A phenylalanine on a strand near the N-terminus of a bacterial cytotoxin met both chains of an antibody Fv: the heavy chain packed against it while the light chain hydrogen-bonded to its backbone. That strand and the nearby helices formed the site against which a series of Fv variants was ranked. Structures and binding effects alike were computed rather than measured, and may be mistaken.

Target sequence: MLEFAFTRSFQKSLKRLHSHEKVAIQREVDSFMLAMDVRQVPTGFGLKKLGSDLWEFRADLPIRVLFQWDKRTITFLFVGNHNEVQRFLKHYQ

Starting Fv: VH: QVQLVQSGAEVKKPGASVKVSCKASGYTFTDGGINWVRQAPGQGLEWMGWIRPYTGSTDYAQKVQGRVTMTADTSTSTAYMDLRSLRSDDTAVYYCARATYPLGFIRVDVWGQGTTVTVSS VL: DIVMTQTPLSLSVTPGQPASISCKSSQSLEKGDVVIQLYWYLQKPGQPPQLLIYEVSNRFSGVPDRFSGSGSGTDFTLKISRVEAEDVGIYYCMQLRRGRLTFGQGTKVEIK

This is the structural model for those sequences.
């Protein structure tokens, strides 16, 4: 069973989205979590490895979801567009 | 309305089994987890375990490991807790409680009304 | 295996006066930028527990603003700025870790 965790950065970035974006992103995150929990490789999410344990998926155009995947724990880090994700990654290091 | 409705009170003898049901309504049953928590008379809350209804995956508290089975029927949106080899110290009110994580905020927010299980010789 | 310890276990309060309940964990609940999974519940007589505070300081929907939560590390506090008759019951802190719930012993709050 995978464990899912959330950071303050994820919560804040998700709350800043417009209300229709919040609904769509929450649905995509839920779908992603279900797909990962049944041990299926998620196709159609645009899953991309960015580092040793750092990943993203595309929830909705142009929105991406960053997460850390370490063994059996997925920690959601941030949600945003391309520029916001790049800015986050600079400070994440 | 999000609601969890539990089965009625049970009186059992030591060594018997009990199966408590918890029917969910007002939300998508597969979107979260169902916890089971019990409370002996005059005592605090004790977590027994949880089930993720979509996968059927479970995790049990050490104290009840080996005696408890938690299941879920997604077609009826109902969770079940089956406790076997009952002892007098299993006398308690048994609660089911929903775990969800809207917008990445995890919480156990909706509780069933409780099911009293009395184990007496 | 985290133990949650509440103090006091019982509290008698004059209506309109403040109340404060402490909850200490046997280990730090801090884990990087992951939000702290610390919760407060009220169990009124004859009722199931009801959520008051989630993730240390967030009031649940419909909870009056006289309830506030705070804390970090191992030390967490629930405050009631002005206790009312409807606040009578047993208060529990709870932590969630790897899907597992651990409750404090409870604090009974009654009116003088």
């Amino acid at each position: 069973m995978l464990e899912f965790a959330f950071t303050r950065s994820f919560q804040k970035s998700l709350k800043r989205l417009h209300s229709h974006e919040k609904v769509a992103i929450q649905r995509e995150v839920d779908s992603f979590m279900l797909a990962m929990d049944v041990r299926q490789v998620p196709t159609g999410f645009g899953l991309k490895k960015l580092g040793s344990d750092l990943w993203e998926f595309r929830a909705d155009l142009p929105i991406r979801v960053l997460f850390q995947w370490d063994k059996r724990t997925i920690t959601f880090l941030f949600v945003g567009n391309h520029n916001e994700v790049q800015r986050f990654l600079k400070h994440y290091q | 309305q999000v609601q969890l409705v539990q089965s009625g009170a049970e009186v059992k003898k030591p060594g018997a089994s009990v199966k408590v049901s918890c029917k969910a309504s007002g939300y998508t049953f597969t979107d979260g987890g169902i916890n089971w928590v019990r409370q002996a008379p005059g005592q605090g809350l004790e977590w027994m375990g949880w089930i993720r209804p979509y996968t059927g995956s479970t995790d049990y508290a050490q104290k009840v490991q080996g005696r408890v089975t938690m299941t879920a029927d997604t077609s009826t949106s109902t969770a079940y807790m089956d406790l076997r080899s009952l002892r007098s110290d299993d006398t308690a009110v048994y609660y089911c409680a929903r775990a969800t994580y809207p917008l990445g905020f995890i919480r156990v927010d909706v509780w069933g009304q409780g099911t009293t299980v009395t184990v007496s010789s | 295996d985290i133990v949650m310890t509440q103090t006091p276990l019982s509290l008698s309060v004059t209506p309109g006066q403040p109340a404060s309940i402490s909850c200490k964990s046997s280990q730090s609940l801090e884990k990087g930028d992951v939000v702290i999974q610390l919760y407060w519940y009220l169990q009124k007589p004859g009722q199931p527990p009801q959520l008051l505070i989630y993730e240390v300081s967030n009031r649940f929907s419909g909870v009056p603003d006289r309830f506030s939560g705070s804390g970090s590390g191992t030390d967490f506090t629930l405050k009631i700025s002005r206790v009312e008759a409807e606040d009578v019951g047993i208060y529990y802190c709870m932590q969630l870790r790897r899907g597992r719930l651990t409750f404090g012993q409870g604090t009974k709050v009654e009116i003088k």

Numbering ran sequentially along each chain. Antibody residues are marked heavy or light, and all others belong to the target. Each trial modified the reference, meaning the best design up to that point.

## Trial 1: light 35

Light p.Val35Arg replaced a CDR-L1 valine that paired with the backbone of Phe6 and rested against Thr7 and Arg8. Under this replacement, the predicted interface became much weaker. Arginine kept the pairing and hydrogen-bonded to Gln11, but lost Thr7 and brought a positive charge close to Arg8. Bulk and repulsion probably both hurt.

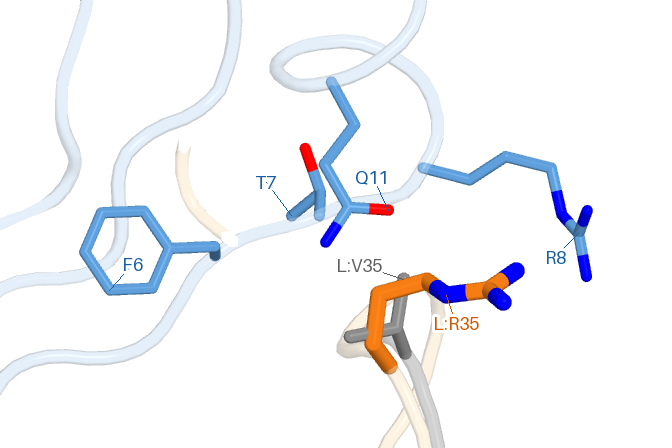
Light p.Val35Arg, with the old side chain gray, the new one orange, and target Phe6, Thr7, Arg8 and Gln11 blue. In every panel, a dashed line is a polar contact in that particular model; the text goes by what most predictions agree on, which may be fewer bonds.

## Trial 2: heavy 52

Heavy p.Arg52Gly removed a CDR-H2 side chain that touched Met1 and formed a salt bridge with Asp37. In predicted binding, the advantage went to the reference. Glycine made no lasting contact, suggesting that arginine's reach and charge mattered.

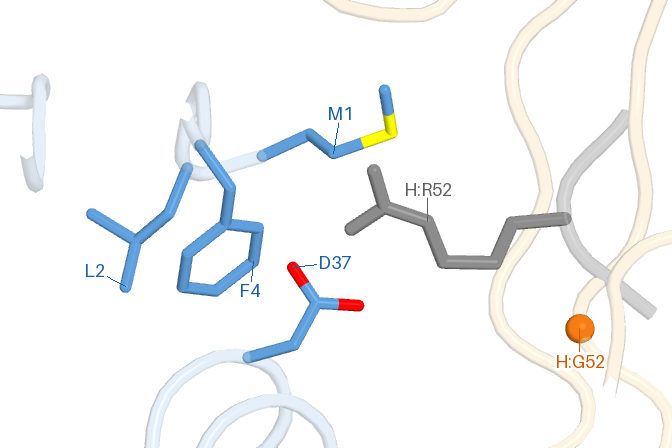
Heavy p.Arg52Gly beside target Met1, Leu2, Phe4 and Asp37.

## Trial 3: heavy 55

Heavy p.Thr55Ser trimmed a methyl group from a CDR-H2 residue lying against Asp37 and Val38. The variant was flagged as probably tighter in the prediction and became the reference. Serine gave up Val38 but hydrogen-bonded to Asp37, perhaps because its unbranched side chain could aim the hydroxyl more freely.

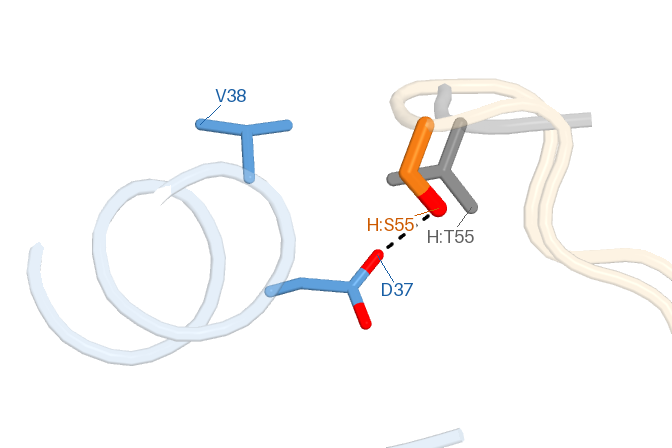
Heavy p.Thr55Ser beside target Asp37 and Val38.

## Trial 4: heavy 52 and 104

Heavy p.Arg52Trp/p.Gly104His changed two loops. The arginine had engaged Met1, Leu2, Phe4 and Asp37, while the CDR-H3 glycine's backbone bonded to Gln11. The expected effect on affinity was detrimental. The antibody shifted, with tryptophan against Arg27, Asp30 and Leu34, and histidine touching Gln26 and bonding to Asp30. Even a new salt bridge from heavy Asp31 to Arg27 apparently could not repay the lost contacts.

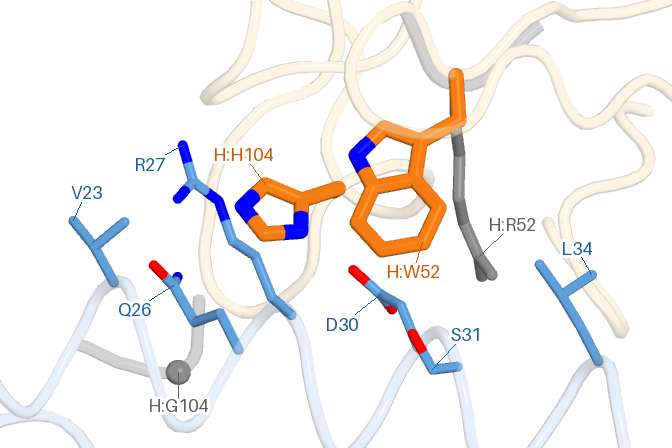
Heavy p.Arg52Trp/p.Gly104His near target Gln26, Arg27, Asp30 and Leu34, with the old binder laid onto the new pose.

## Trial 5: heavy 101

Heavy p.Tyr101Asp replaced a CDR-H3 ring nestled against Phe6 and Met33. The modelled outcome for target engagement was a large loss. Aspartate only grazed Met33, the pose moved, and heavy Arg52 let go of Met1 and Leu2. A short, charged side chain was probably a poor cover for this hydrophobic patch.

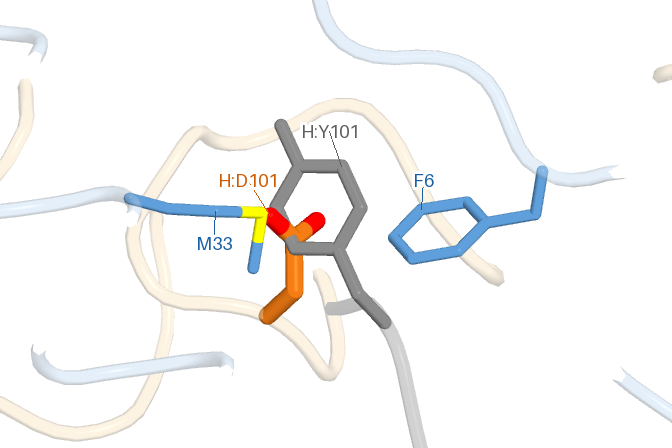
Heavy p.Tyr101Asp beside target Phe6 and Met33.

## Trial 6: heavy 104 and light 36

Heavy p.Gly104Gln/light p.Ile36Tyr altered the glycine bonded to Gln11 and a CDR-L1 isoleucine with no persistent target contact. The computed interaction lost much of its strength against the reference. No reliable pose emerged, so contacts could not explain why. The loop may have needed glycine's small size or flexibility, but either replacement could have been responsible.

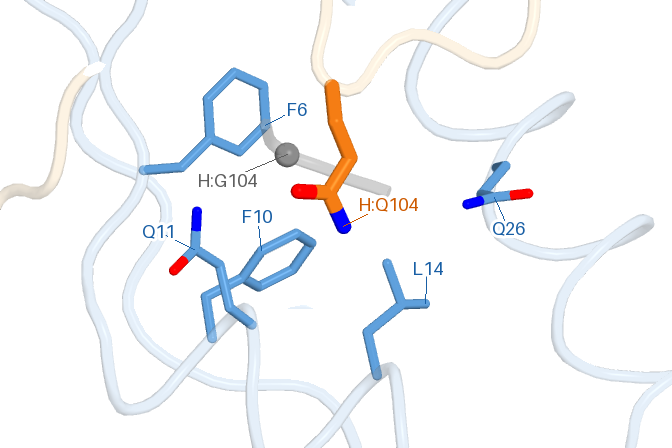
Heavy p.Gly104Gln with target Phe6, Phe10, Gln11, Leu14 and Gln26.

## Trial 7: heavy 54 and 102

Heavy p.Tyr54Arg/p.Pro102His replaced a CDR-H2 tyrosine resting on Leu34 and a CDR-H3 proline skimming Gln26. With this pair, the predicted interface became neither clearly stronger nor weaker, and the reference stayed. Both new residues kept their predecessors' contacts, with arginine's hydrocarbon stem plausibly standing in for the ring.

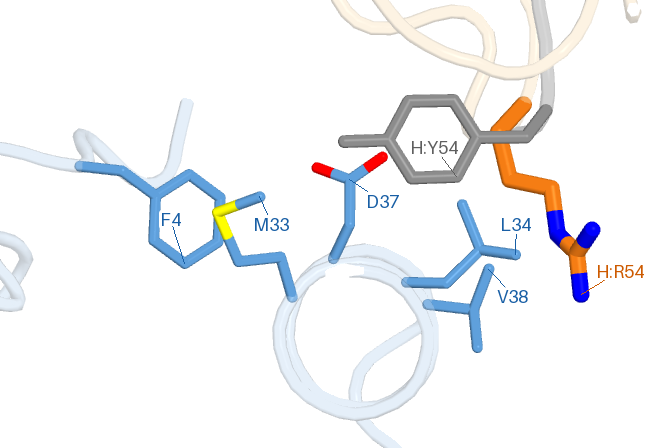
Heavy p.Tyr54Arg near target Met33, Leu34, Asp37 and Val38.

## Trial 8: heavy 54

Heavy p.Tyr54Asn put a small amide in place of the same ring on Leu34. Against the reference, predicted binding was roughly a tie, and tyrosine was retained. Asparagine also reached Leu34, so this contact seemed undemanding about size and chemistry.

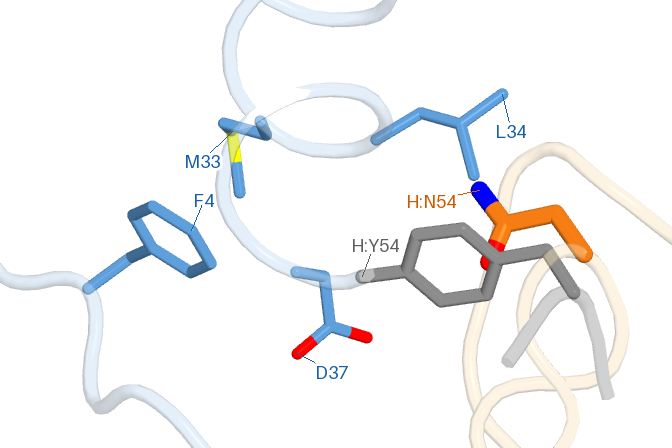
Heavy p.Tyr54Asn near target Phe4, Met33, Leu34 and Asp37.

## Trial 9: light 36

Light p.Ile36Leu moved the branch point of a side chain that had no regular partner on the target. Its expected binding was probably indistinguishable from the reference, and it was not kept. Leucine found no partner either, which likely explained the indifference.

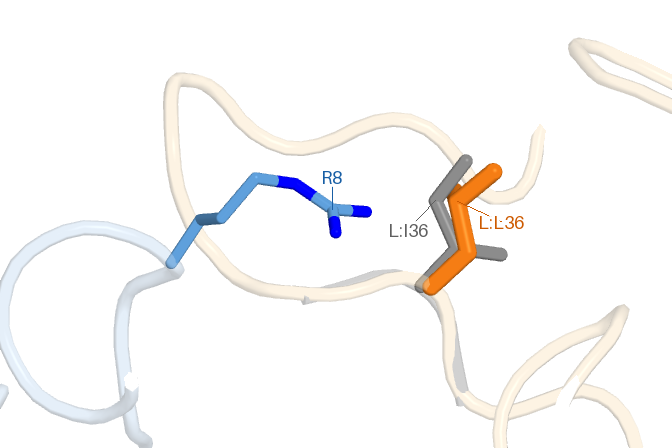
Light p.Ile36Leu with target Arg8.

## Trial 10: light 99

Light p.Gly99Asn added a side chain at a CDR-L3 position that had made no stable contact. The predicted effect on affinity was beneficial, making this the reference. Asparagine touched Met1 and Glu3 and hydrogen-bonded to the backbone of Leu2. Elsewhere, heavy Tyr101 gained Phe4 and heavy Leu103 gained Lys22. These additions apparently outweighed several losses, including the salt bridge from light Arg98 to Glu3.

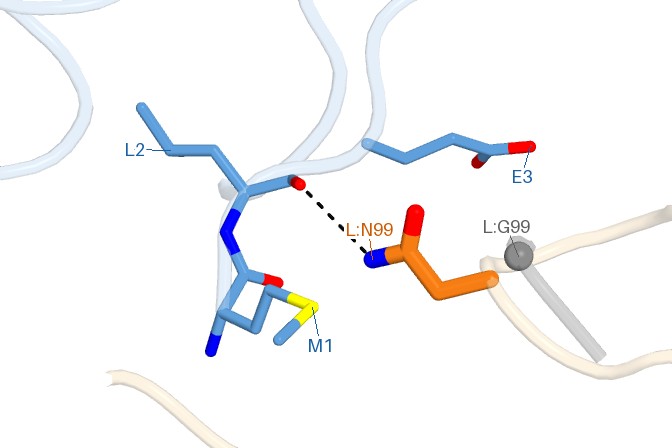
Light p.Gly99Asn beside target Met1, Leu2 and Glu3.

## Trial 11: light 99

Light p.Asn99Trp exchanged the amide contacting Met1, Leu2 and Glu3 for a large ring system. For engagement of the target, the computed outcome was a loss. Tryptophan bonded to the backbone of Phe4 but abandoned all three earlier partners. It was probably too bulky to sit where asparagine had.

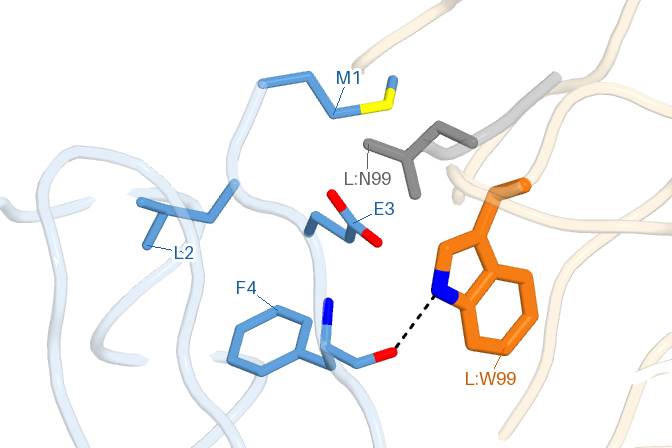
Light p.Asn99Trp beside target Met1, Leu2, Glu3 and Phe4.

## Trial 12: light 35

Light p.Val35Phe enlarged the valine that paired with Phe6 and now touched Thr7, Arg8 and Gln11. The modelled interaction lost strength against the reference. Like arginine, phenylalanine preserved the backbone pairing but lost Thr7. That suggested a preference for a compact side chain, even without charge repulsion.

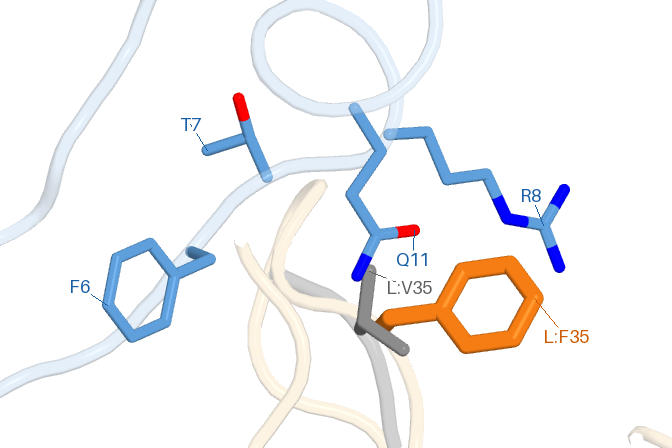
Light p.Val35Phe beside target Phe6, Thr7, Arg8 and Gln11.

## Trial 13: heavy 50 and light 98

Heavy p.Trp50Met/light p.Arg98Lys replaced a tryptophan lying against Met1 and an arginine whose backbone bonded to Glu3. Under these replacements, predicted interface strength was about the same, and neither was kept. Methionine only brushed Met1, while lysine preserved the bond and leaned on Glu3 in place of light Asn99. Small gains and losses may have cancelled.

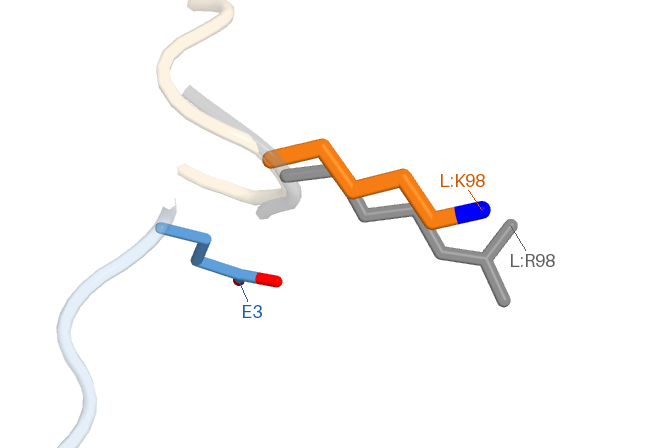
Light p.Arg98Lys beside target Glu3.

## Trial 14: heavy 52 and 55

Heavy p.Arg52Ile/p.Ser55Lys changed both residues bonded to Asp37, of which the arginine also held Met1, Leu2 and Phe4. The reference had a large advantage in predicted binding. In a shifted pose, isoleucine scarcely reached Leu34 and lysine only skimmed Val38. Losing both bonds to Asp37 was the likely cause, and a positive charge nearby did not restore the salt bridge.

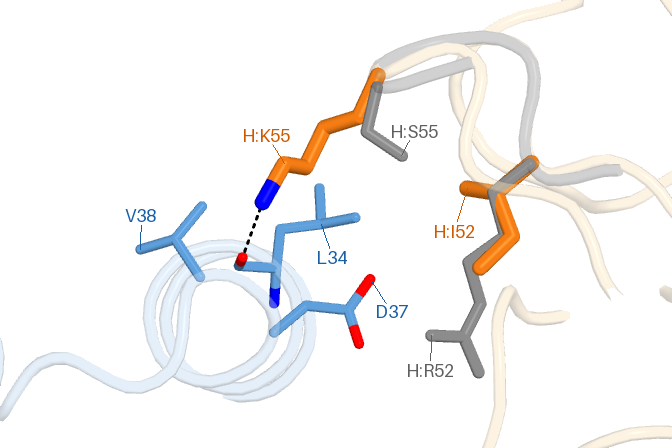
Heavy p.Arg52Ile/p.Ser55Lys near target Leu34, Asp37 and Val38, with the old binder laid onto the new pose.

## Trial 15: heavy 99 and 105

Heavy p.Ala99Arg/p.Phe105Thr replaced two CDR-H3 residues, an alanine without lasting target contact and a phenylalanine resting on Gln11. The prediction flagged the pair as probably tighter, and it became the reference. Arginine found no steady partner, threonine only grazed Phe6 and Gln11, and some packing on Met1 and Phe4 disappeared elsewhere. The contacts did not explain the gain, and neither replacement could be credited alone.

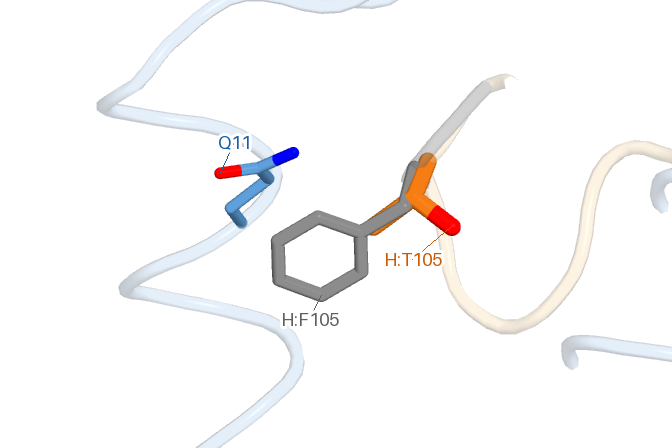
Heavy p.Phe105Thr beside target Gln11.

## What the predictions favored

The best design combined heavy p.Thr55Ser/p.Ala99Arg/p.Phe105Thr with light p.Gly99Asn, and its predicted binding ranked far above the start.

Final Fv: VH: QVQLVQSGAEVKKPGASVKVSCKASGYTFTDGGINWVRQAPGQGLEWMGWIRPYSGSTDYAQKVQGRVTMTADTSTSTAYMDLRSLRSDDTAVYYCARRTYPLGTIRVDVWGQGTTVTVSS VL: DIVMTQTPLSLSVTPGQPASISCKSSQSLEKGDVVIQLYWYLQKPGQPPQLLIYEVSNRFSGVPDRFSGSGSGTDFTLKISRVEAEDVGIYYCMQLRRNRLTFGQGTKVEIK

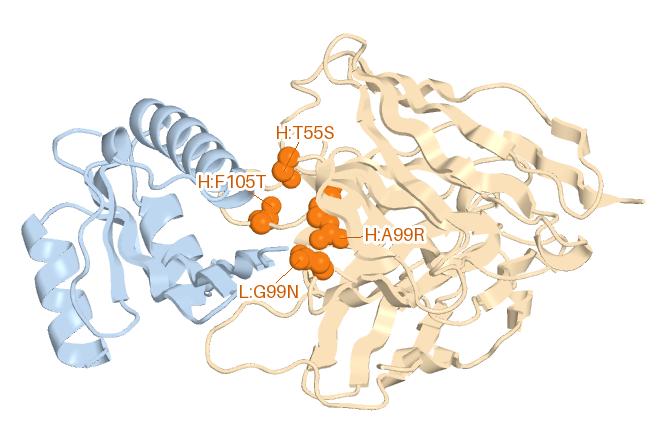
The final complex, with the target pale blue, the binder pale orange, and side chains that differ from the start as orange spheres.

The predictions favored an aromatic ring at heavy 101 over Phe6 and Met33, and arginine at heavy 52 spanning the target's N-terminus and Asp37. They preferred small hydrogen-bonding side chains at heavy 55, where serine met Asp37, and at light 99, where asparagine met the backbone of Leu2. A compact valine suited light 35, which joined light Asp33 in pairing with the target's backbone. Heavy Arg99 and heavy Thr105 were supported only as a pair, while heavy 54 tolerated varied chemistry.

They disfavored giving up heavy Arg52, putting a short acid at heavy 101, placing a large ring at light 35 or light 99, and bringing positive charge beside Arg8. Glycine remained the safer choice at heavy 104, although it was never replaced alone.